The target was thioredoxin: MFDAHPVDADGASFEKHISRNDIPVLVDVWAPWCGPCRMMAPAFAEAAGVLEPEVRLIKLNSENEPQISSKLGIRGIPTMLLYKDGREVGRVSGAMSARQIVDWARAQLASA

The starting binder was a nanobody, numbered here sequentially rather than by an antibody scheme: QVQLVESGGGLVQAGASLRLSCAASGSSINSDGAWFGWYRQAPGKQRELVAAISSGYGLTNYADSVKGRFTISRDRAKNMVYLQMNSLKPEDTAVYYCNFQNGFVRRPGESWGQGTQVTVSS

The two are predicted to dock like this:
Amino acid sequence: MFDAHPVDADGASFEKHISRNDIPVLVDVWAPWCGPCRMMAPAFAEAAGVLEPEVRLIKLNSENEPQISSKLGIRGIPTMLLYKDGREVGRVSGAMSARQIVDWARAQLASA
Amino acid sequence: QVQLVESGGGLVQAGASLRLSCAASGSSINSDGAWFGWYRQAPGKQRELVAAISSGYGLTNYADSVKGRFTISRDRAKNMVYLQMNSLKPEDTAVYYCNFQNGFVRRPGESWGQGTQVTVSS
Repeated sequence: MFDAHPVDADGASFEKHISRNDIPVLVDVWAPWCGPCRMMAPAFAEAAGVLEPEVRLIKLNSENEPQISSKLGIRGIPTMLLYKDGREVGRVSGAMSARQIVDWARAQLASA
Repeated sequence: QVQLVESGGGLVQAGASLRLSCAASGSSINSDGAWFGWYRQAPGKQRELVAAISSGYGLTNYADSVKGRFTISRDRAKNMVYLQMNSLKPEDTAVYYCNFQNGFVRRPGESWGQGTQVTVSS
């Protein structure tokens, strides 16, 4: 089995990830100055190992991509966004464990 | 604004336990993006993160040097954050600080307590 790892998205790739994937995309919006974001990073990577390839996990550095973060209406971080078929189907703010991330994502997809 | 008041420090022998408490107050302490941490600073050293807990979901993280010995917890109803410190070692001697981060992108905020001394004698 391959270990799955979240992919870092940027201005060039973000729209492609959310609009061109045949599978749902879970986005972790974070920043280097955000301690809780950095502490959630291992949990997000662990969740990728459980959810991929059924859900693609990507990271968006809000400091590097402030225009994207602003368009998405990101007010606090960490924030996760779940996309399906190019549309946002859920969002949640606050650092979560890997189990919480997996359960949240699956719950959103079940009700979408 | 968020205010933090630590208590529970003291002088103990190696192998003992202490429980630090942090009383938190302020309107944003329960926001989903918020985070509480315990940091410590020994003389001549940089302040280091010891343990952290998310405000909304209970995610915890620990420095390698304290894993298995220290436990961070939160009582949301009482607005308390605790650090249970077991099997204390002389190298745990430091001033311990409670920390809060609000997680806001546009108005990031961070608050610190005054610190409480923990001294572990050999």

All structures and effects on binding described here were inferred by computation, and none was measured.

## Variant 1: L59R

The CDR2 mutation L59R came out behind the starting design, the initial reference, in the prediction. Leu59 had rested against the target's Ala95, Met96 and Ser97, whereas the arginine variant could not be placed reliably. A long, charged side chain probably suited this largely nonpolar patch poorly.

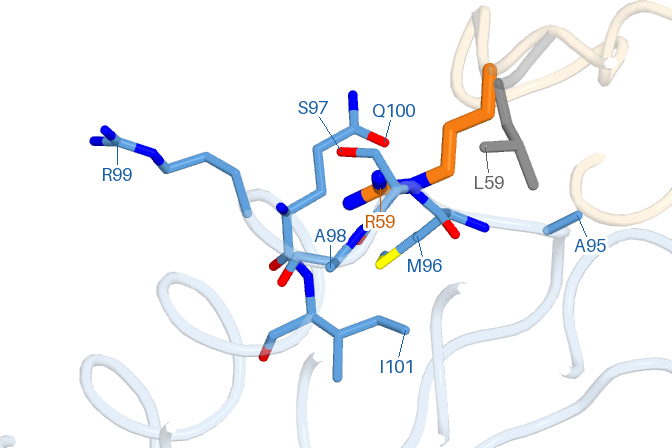
L59R overlaid on the earlier pose, with the old side chain gray, the new one orange and target residues Ala95 to Ile101 blue. Throughout, dashed lines are the polar contacts of just the one model drawn; the text goes by what most predictions agree on, which may be fewer bonds.

## Variant 2: Q101E

Q101E, in CDR3, scored below the reference. Gln101 had formed a hydrogen bond to the backbone of the target's Gly35, and with glutamate no dependable binding arrangement emerged. The exchange preserved size but added a negative charge, which this version of the interface apparently did not accommodate.

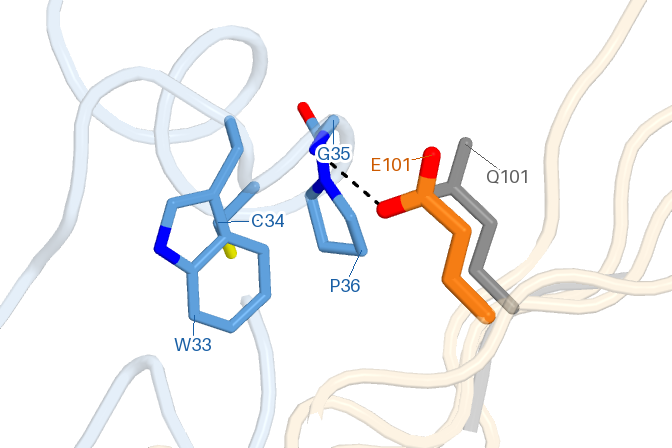
Q101E beside target residues Trp33 to Pro36.

## Variant 3: G33T

With G33T in CDR1, the binder came out ahead in the prediction. Gly33 had only grazed the target's Ile77, Ser93 and Gly94, while threonine packed against Gly76, Ile77 and Ser93. Its short, branched side chain plausibly filled space that glycine had left empty. This variant became the reference.

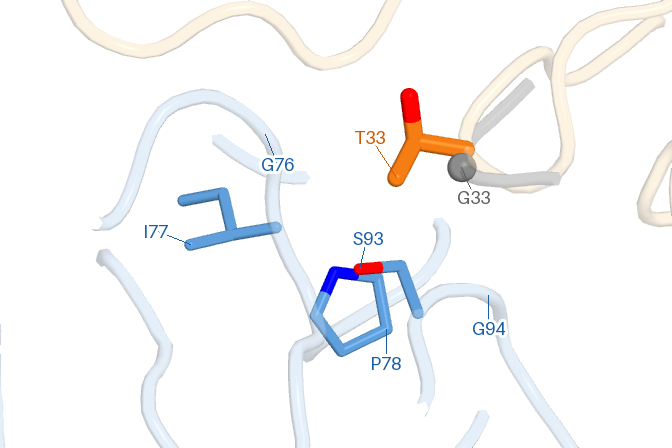
G33T with the target's Gly76, Ile77 and Ser93.

## Variant 4: D32E + T33R

D32E + T33R scored far below the new reference. Both CDR1 residues had touched the target's Ser93, with Thr33 also meeting Gly76 and Ile77, but the variant had no convincing placement. Arginine may have been too large for the space threonine occupied, although the effects of the two mutations could not be separated.

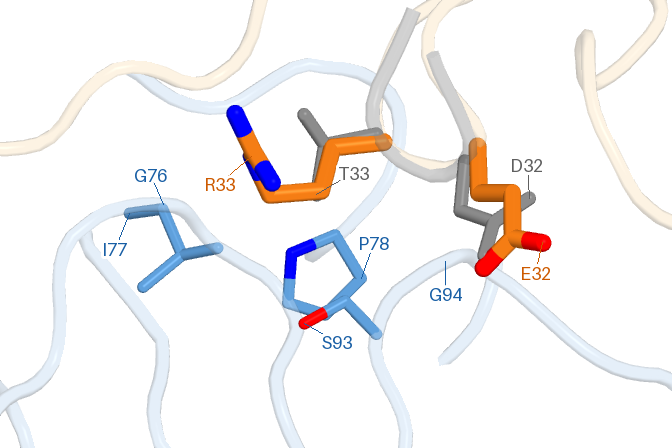
D32E + T33R near the target's Gly76, Ile77 and Ser93.

## Variant 5: D32A

D32A was predicted to be tolerated, with little change either way. Alanine lay against the target's Ser93 as aspartate had, suggesting that this contact did not need a carboxylate. The reference kept Asp32.

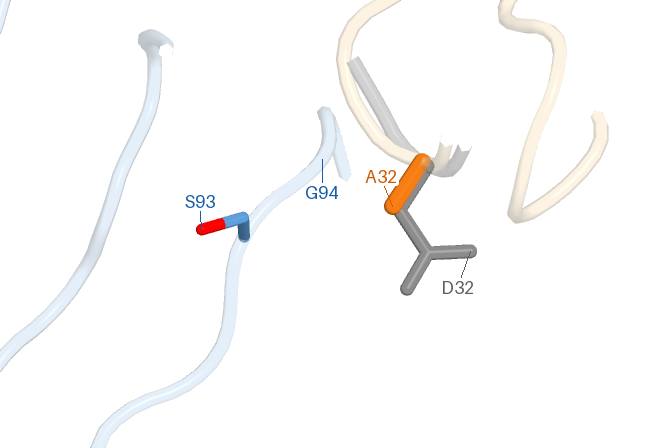
D32A beside the target's Ser93 and Gly94.

## Variant 6: W35M + G103S

The pair W35M + G103S came out far ahead in the prediction. In the reference, Trp35 of CDR1 had leaned on the target's Pro36, whereas methionine reached Gly35, Pro36 and Met39. In CDR3, Ser103 preserved glycine's backbone-to-backbone hydrogen bond with the target's Ile77 and added packing against Trp33, Cys34 and Ile77. Nearby, the binder's Val105 lost contact with the target's Gly76.

Flexible methionine may have followed the surface better than a rigid indole ring, and serine may have filled a small gap, but neither could be credited alone. Both mutations joined G33T in the reference.

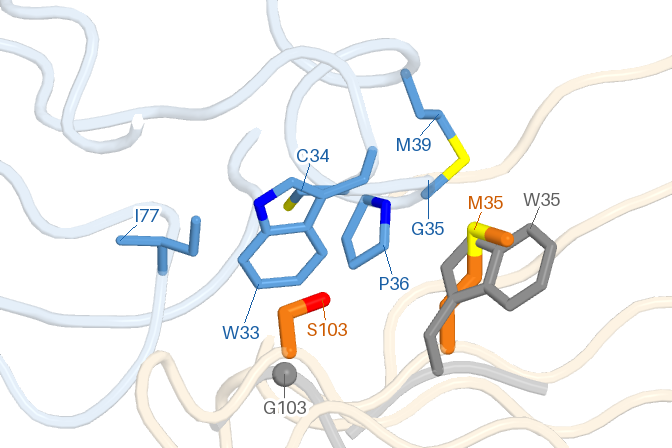
W35M + G103S with target residues Trp33 to Pro36, Met39 and Ile77.

## Variant 7: Q101E

On this background, Q101E scored level with the reference and was not retained. Gln101 now only brushed the target's Gly35 and Pro36, while glutamate made a hydrogen bond to the Gly35 backbone. The same mutation had been predicted to be damaging in variant 2, so its effect appeared to depend on the surrounding binder residues.

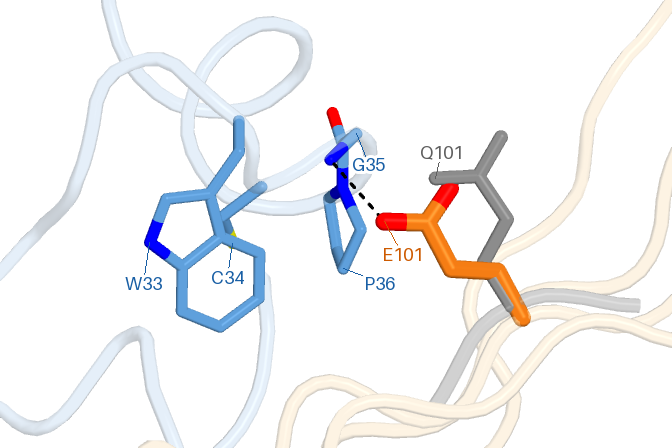
Q101E with the target's Trp33, Cys34, Gly35 and Pro36.

## Variant 8: L59I + F104H

L59I + F104H came out behind in the prediction. Leu59 had spanned the target's Met39, Met40, Ala95, Met96 and Ser97, and isoleucine kept all but Met40. Hydrogen bonds also disappeared between binder Ser54 and the target's Ala95 backbone, and between the binder's Tyr57 backbone and target Gln100. In CDR3, His104 settled against the target's Arg75, which phenylalanine had scarcely reached. Isoleucine's branching near the backbone may have disturbed CDR2, though histidine could have shared responsibility.

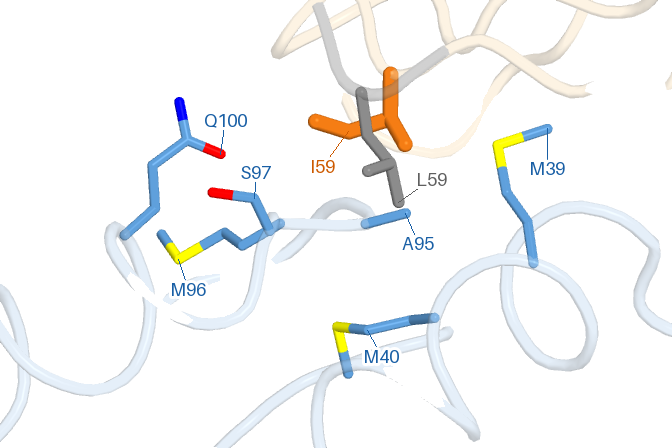
L59I among the target's Met39, Met40, Ala95 to Ser97 and Gln100.

## Variant 9: A52Y

A52Y, in CDR2, was predicted to be severely damaging. Tyrosine packed against the target's Met39, which alanine had hardly touched, but the binder's Leu59 lost its contact with the target's Met40. The bulky ring probably gained its own contact by crowding its neighbours.

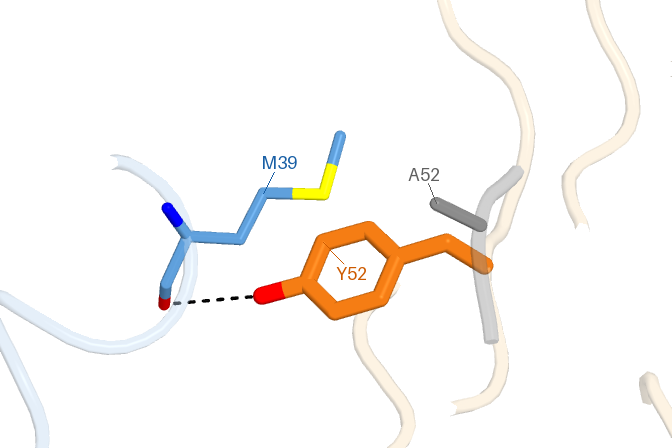
A52Y next to the target's Met39.

## Variant 10: Y57N

Y57N scored far below the reference. Tyr57 of CDR2 had lain across the target's Gly94, Ala95 and Met96, hydrogen-bonding to the Ser93 backbone and, through its own backbone, to Gln100. Asparagine offered only a hydrogen bond to the Ala95 backbone. A small amide apparently could not replace the reach and broad packing face of tyrosine.

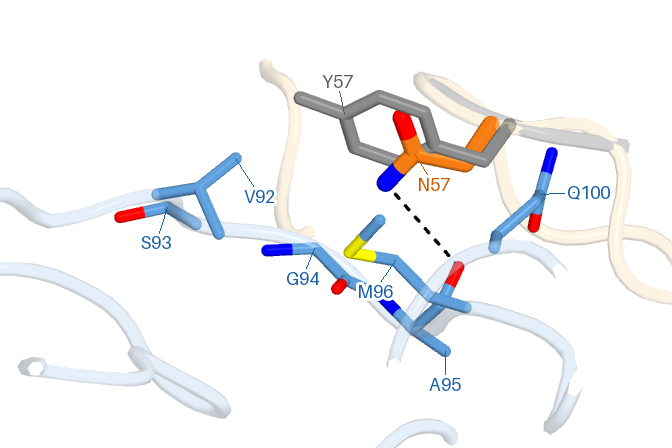
Y57N alongside target residues Val92 to Met96 and Gln100.

## Variant 11: A52I

The prediction put A52I far behind the reference. Ala52 had made only glancing contact with the target's Met39, yet with isoleucine there the binder found no reliable position. Together with A52Y, this suggested that the site had little room for a larger side chain.

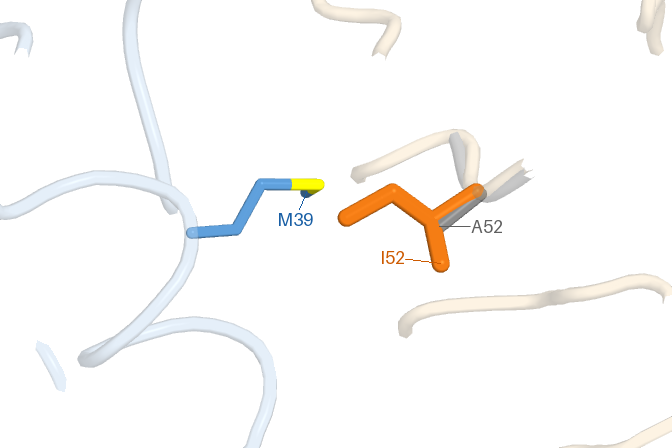
A52I superimposed on the earlier pose, beside the target's Met39.

## Variant 12: L59T

L59T was predicted to be strongly damaging. Threonine made a hydrogen bond to the target's Ala95 backbone but gave up leucine's packing against Met39, Met40 and Ala95 to Ser97. The binder's Tyr57 also stopped packing against Ala95. The polar contact seemed a poor exchange for a hydrophobic side chain bridging the target's helix and loop.

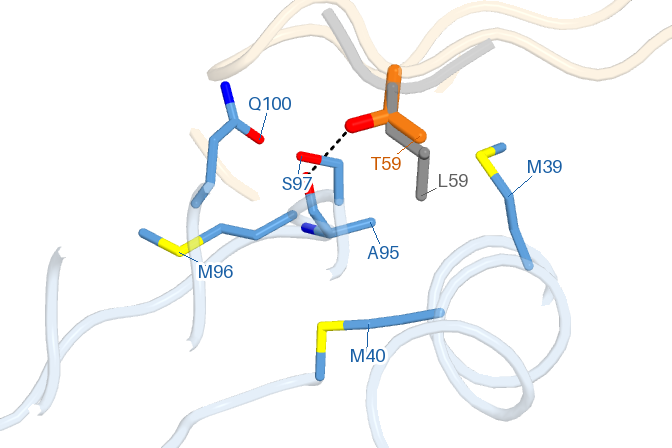
L59T with the target's Met39, Met40 and Ala95 to Ser97.

## Variant 13: S54T

S54T came out about even with the reference. Threonine lost serine's hydrogen bond to the target's Ala95 backbone but still packed against that residue, and both it and the binder's Ala52 gained contact with the target's Met39. The extra packing may have offset the lost bond. Ser54 stayed in the reference.

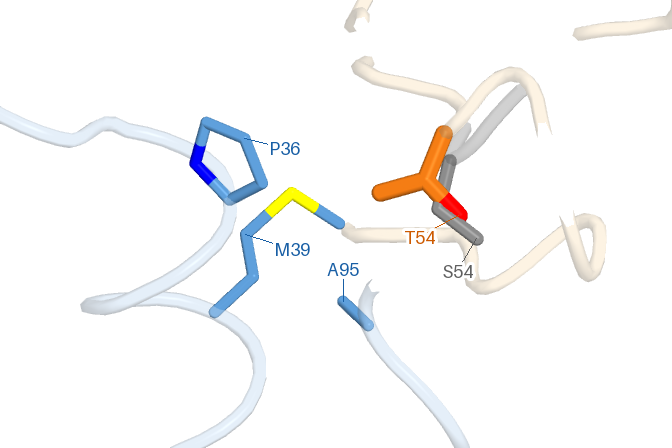
S54T near the target's Pro36, Met39 and Ala95.

## Variant 14: Q101E + P108S

Q101E + P108S scored about the same as the reference and was not carried forward. Glu101 hydrogen-bonded to the target's Gly35 backbone and packed against Pro36, while Ser108 met the target's Trp33 as proline had. Elsewhere in CDR3, Ser103 lost its packing against the target's Trp33 and Ile77, and Val105 exchanged target Ile77 for Ile74. The loop seemed to redistribute its contacts without net benefit.

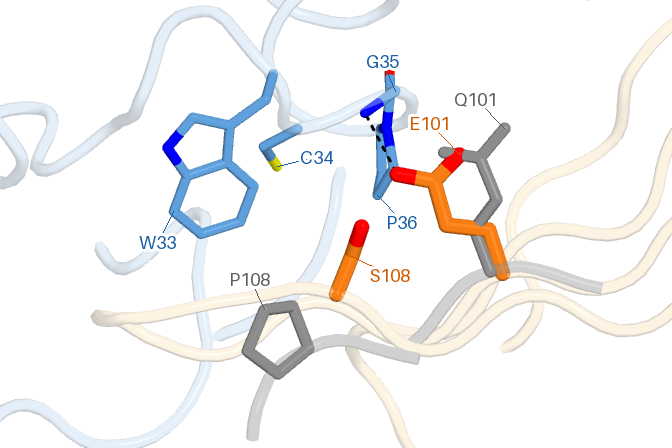
Q101E + P108S beside target residues Trp33 to Pro36.

## Variant 15: Y57L

With Y57L, the binder fell far behind in the prediction. Leucine touched only the target's Gln100, abandoning tyrosine's contacts from Ser93 to Met96. The binder's Ser54 also lost its hydrogen bond to target Ala95, and Leu59 its contact with target Met40. Since neither asparagine nor leucine could stand in, the site probably favored tyrosine's combination of a flat ring and a hydroxyl group.

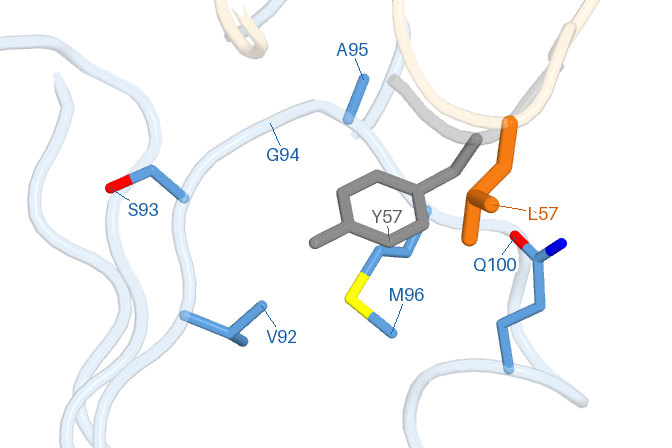
Y57L with target residues Val92 to Met96 and Gln100.

## Variant 16: G58D + R106F

G58D + R106F was predicted to be tolerated but brought no advantage, leaving the reference unchanged. Neither Gly58 nor Arg106 had made lasting contact with the target. Asp58 made none either and Phe106 merely skimmed the target's Ile74, although the binder's Val105 regained contact with target Gly76. Both mutated positions appeared peripheral to the interface.

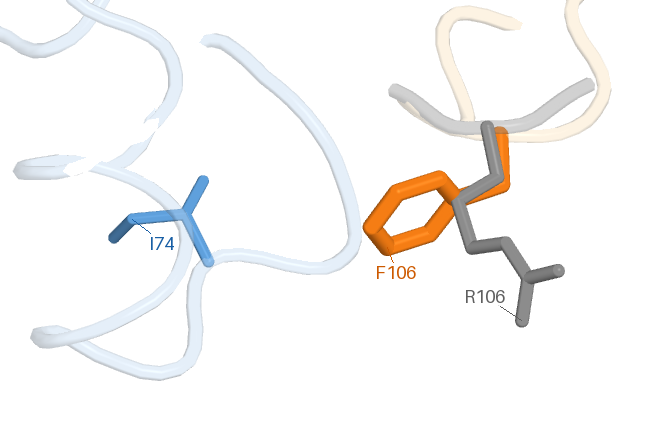
R106F near the target's Ile74.

## Variant 17: M35V + I53M

M35V + I53M scored below the reference. Val35 kept methionine's contacts with the target's Pro36 and Met39 but no longer reached Gly35. Binder position 53 remained at the fringe of Met39 with either side chain, while neighbouring Ala52 gained packing there. Valine's shorter reach was a plausible cause, though it was not tested alone.

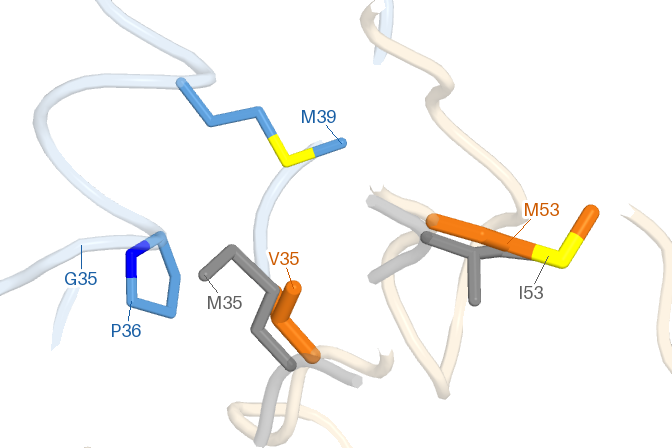
M35V + I53M with the target's Gly35, Pro36 and Met39.

## Variant 18: G58D + Q101E

G58D + Q101E came out level in the prediction and was not adopted. Binder position 58 again had no steady partner, and Glu101 replaced glutamine's faint contacts with a hydrogen bond to the target's Gly35 backbone. As in variants 7 and 14, that bond brought no evident gain.

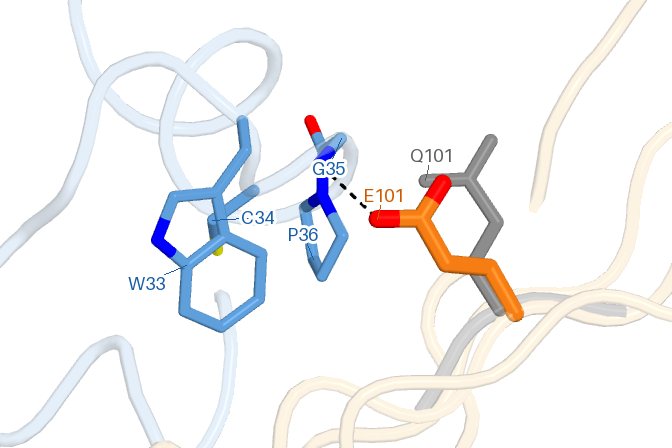
Q101E next to target residues Trp33 to Pro36.

## Variant 19: S54K + S103G

S54K + S103G scored far below the reference. Ser54 had engaged the target's Ala95, and Ser103 its Trp33, Cys34 and Ile77, but the variant gave no trustworthy model of the complex. Lysine may have been too long for a site that accepted serine and threonine, and the return to glycine may have removed useful packing. Their separate contributions remained unresolved.

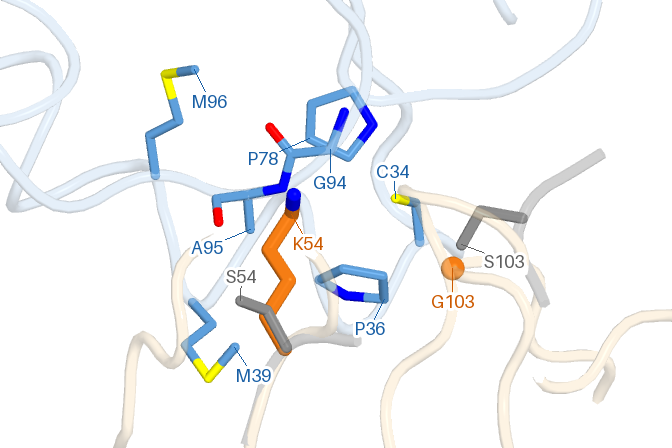
S54K + S103G overlaid on the earlier pose, with target residues including Cys34, Pro36, Met39, Pro78 and Ala95.

## The resulting design

The best design was variant 6, which carried G33T + W35M + G103S and came out far ahead of the starting nanobody, with a confidently predicted interface.

Its sequence was: QVQLVESGGGLVQAGASLRLSCAASGSSINSDTAMFGWYRQAPGKQRELVAAISSGYGLTNYADSVKGRFTISRDRAKNMVYLQMNSLKPEDTAVYYCNFQNSFVRRPGESWGQGTQVTVSS

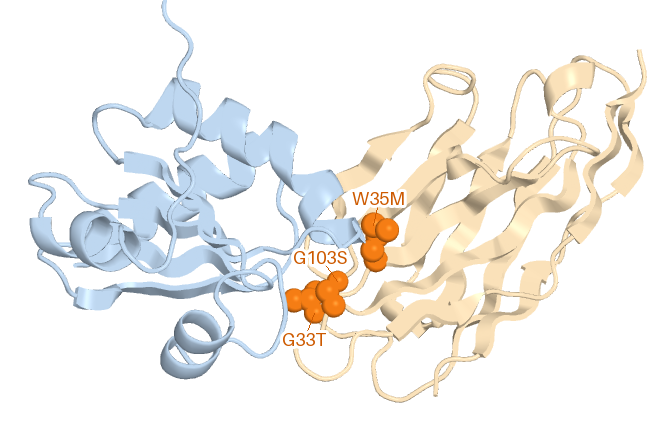
The whole final complex, with thioredoxin pale blue, the binder pale orange and the side chains that differed from the start as orange spheres.

The predictions favored a binder whose CDR2 laid Tyr57 along the target's Ser93 to Met96 and used Leu59 to bridge Met39 and Met40 with the Ala95 to Ser97 loop. Beside them, binder position 54 suited a small serine or threonine, position 52 did best as alanine, and Asn61, never varied, rested on the target's Met39. In CDR1, the preference was for a compact threonine at 33, against the target's Gly76, Ile77 and Ser93. A flexible methionine at binder position 35 and a small serine at 103 were favored as a pair, covering the target's Trp33 to Pro36. CDR3 also supplied backbone hydrogen bonds from Ser103 and Val105 to the target's Ile77 and Arg75, respectively, while either proline or serine at 108 met the target's Trp33.

The predictions argued against bulk at binder position 52, loss of the tyrosine at 57, and polar or charged replacements at 59. Long, positively charged residues at 33 and 54 were also suspect, though seen only in paired mutations. Positions 32, 58 and 106 allowed some change, as did 101 in the improved binder. Overall, predicted binding favored side chains sized to fit this largely nonpolar surface, and a new hydrogen bond did not make up for the loss of broad packing.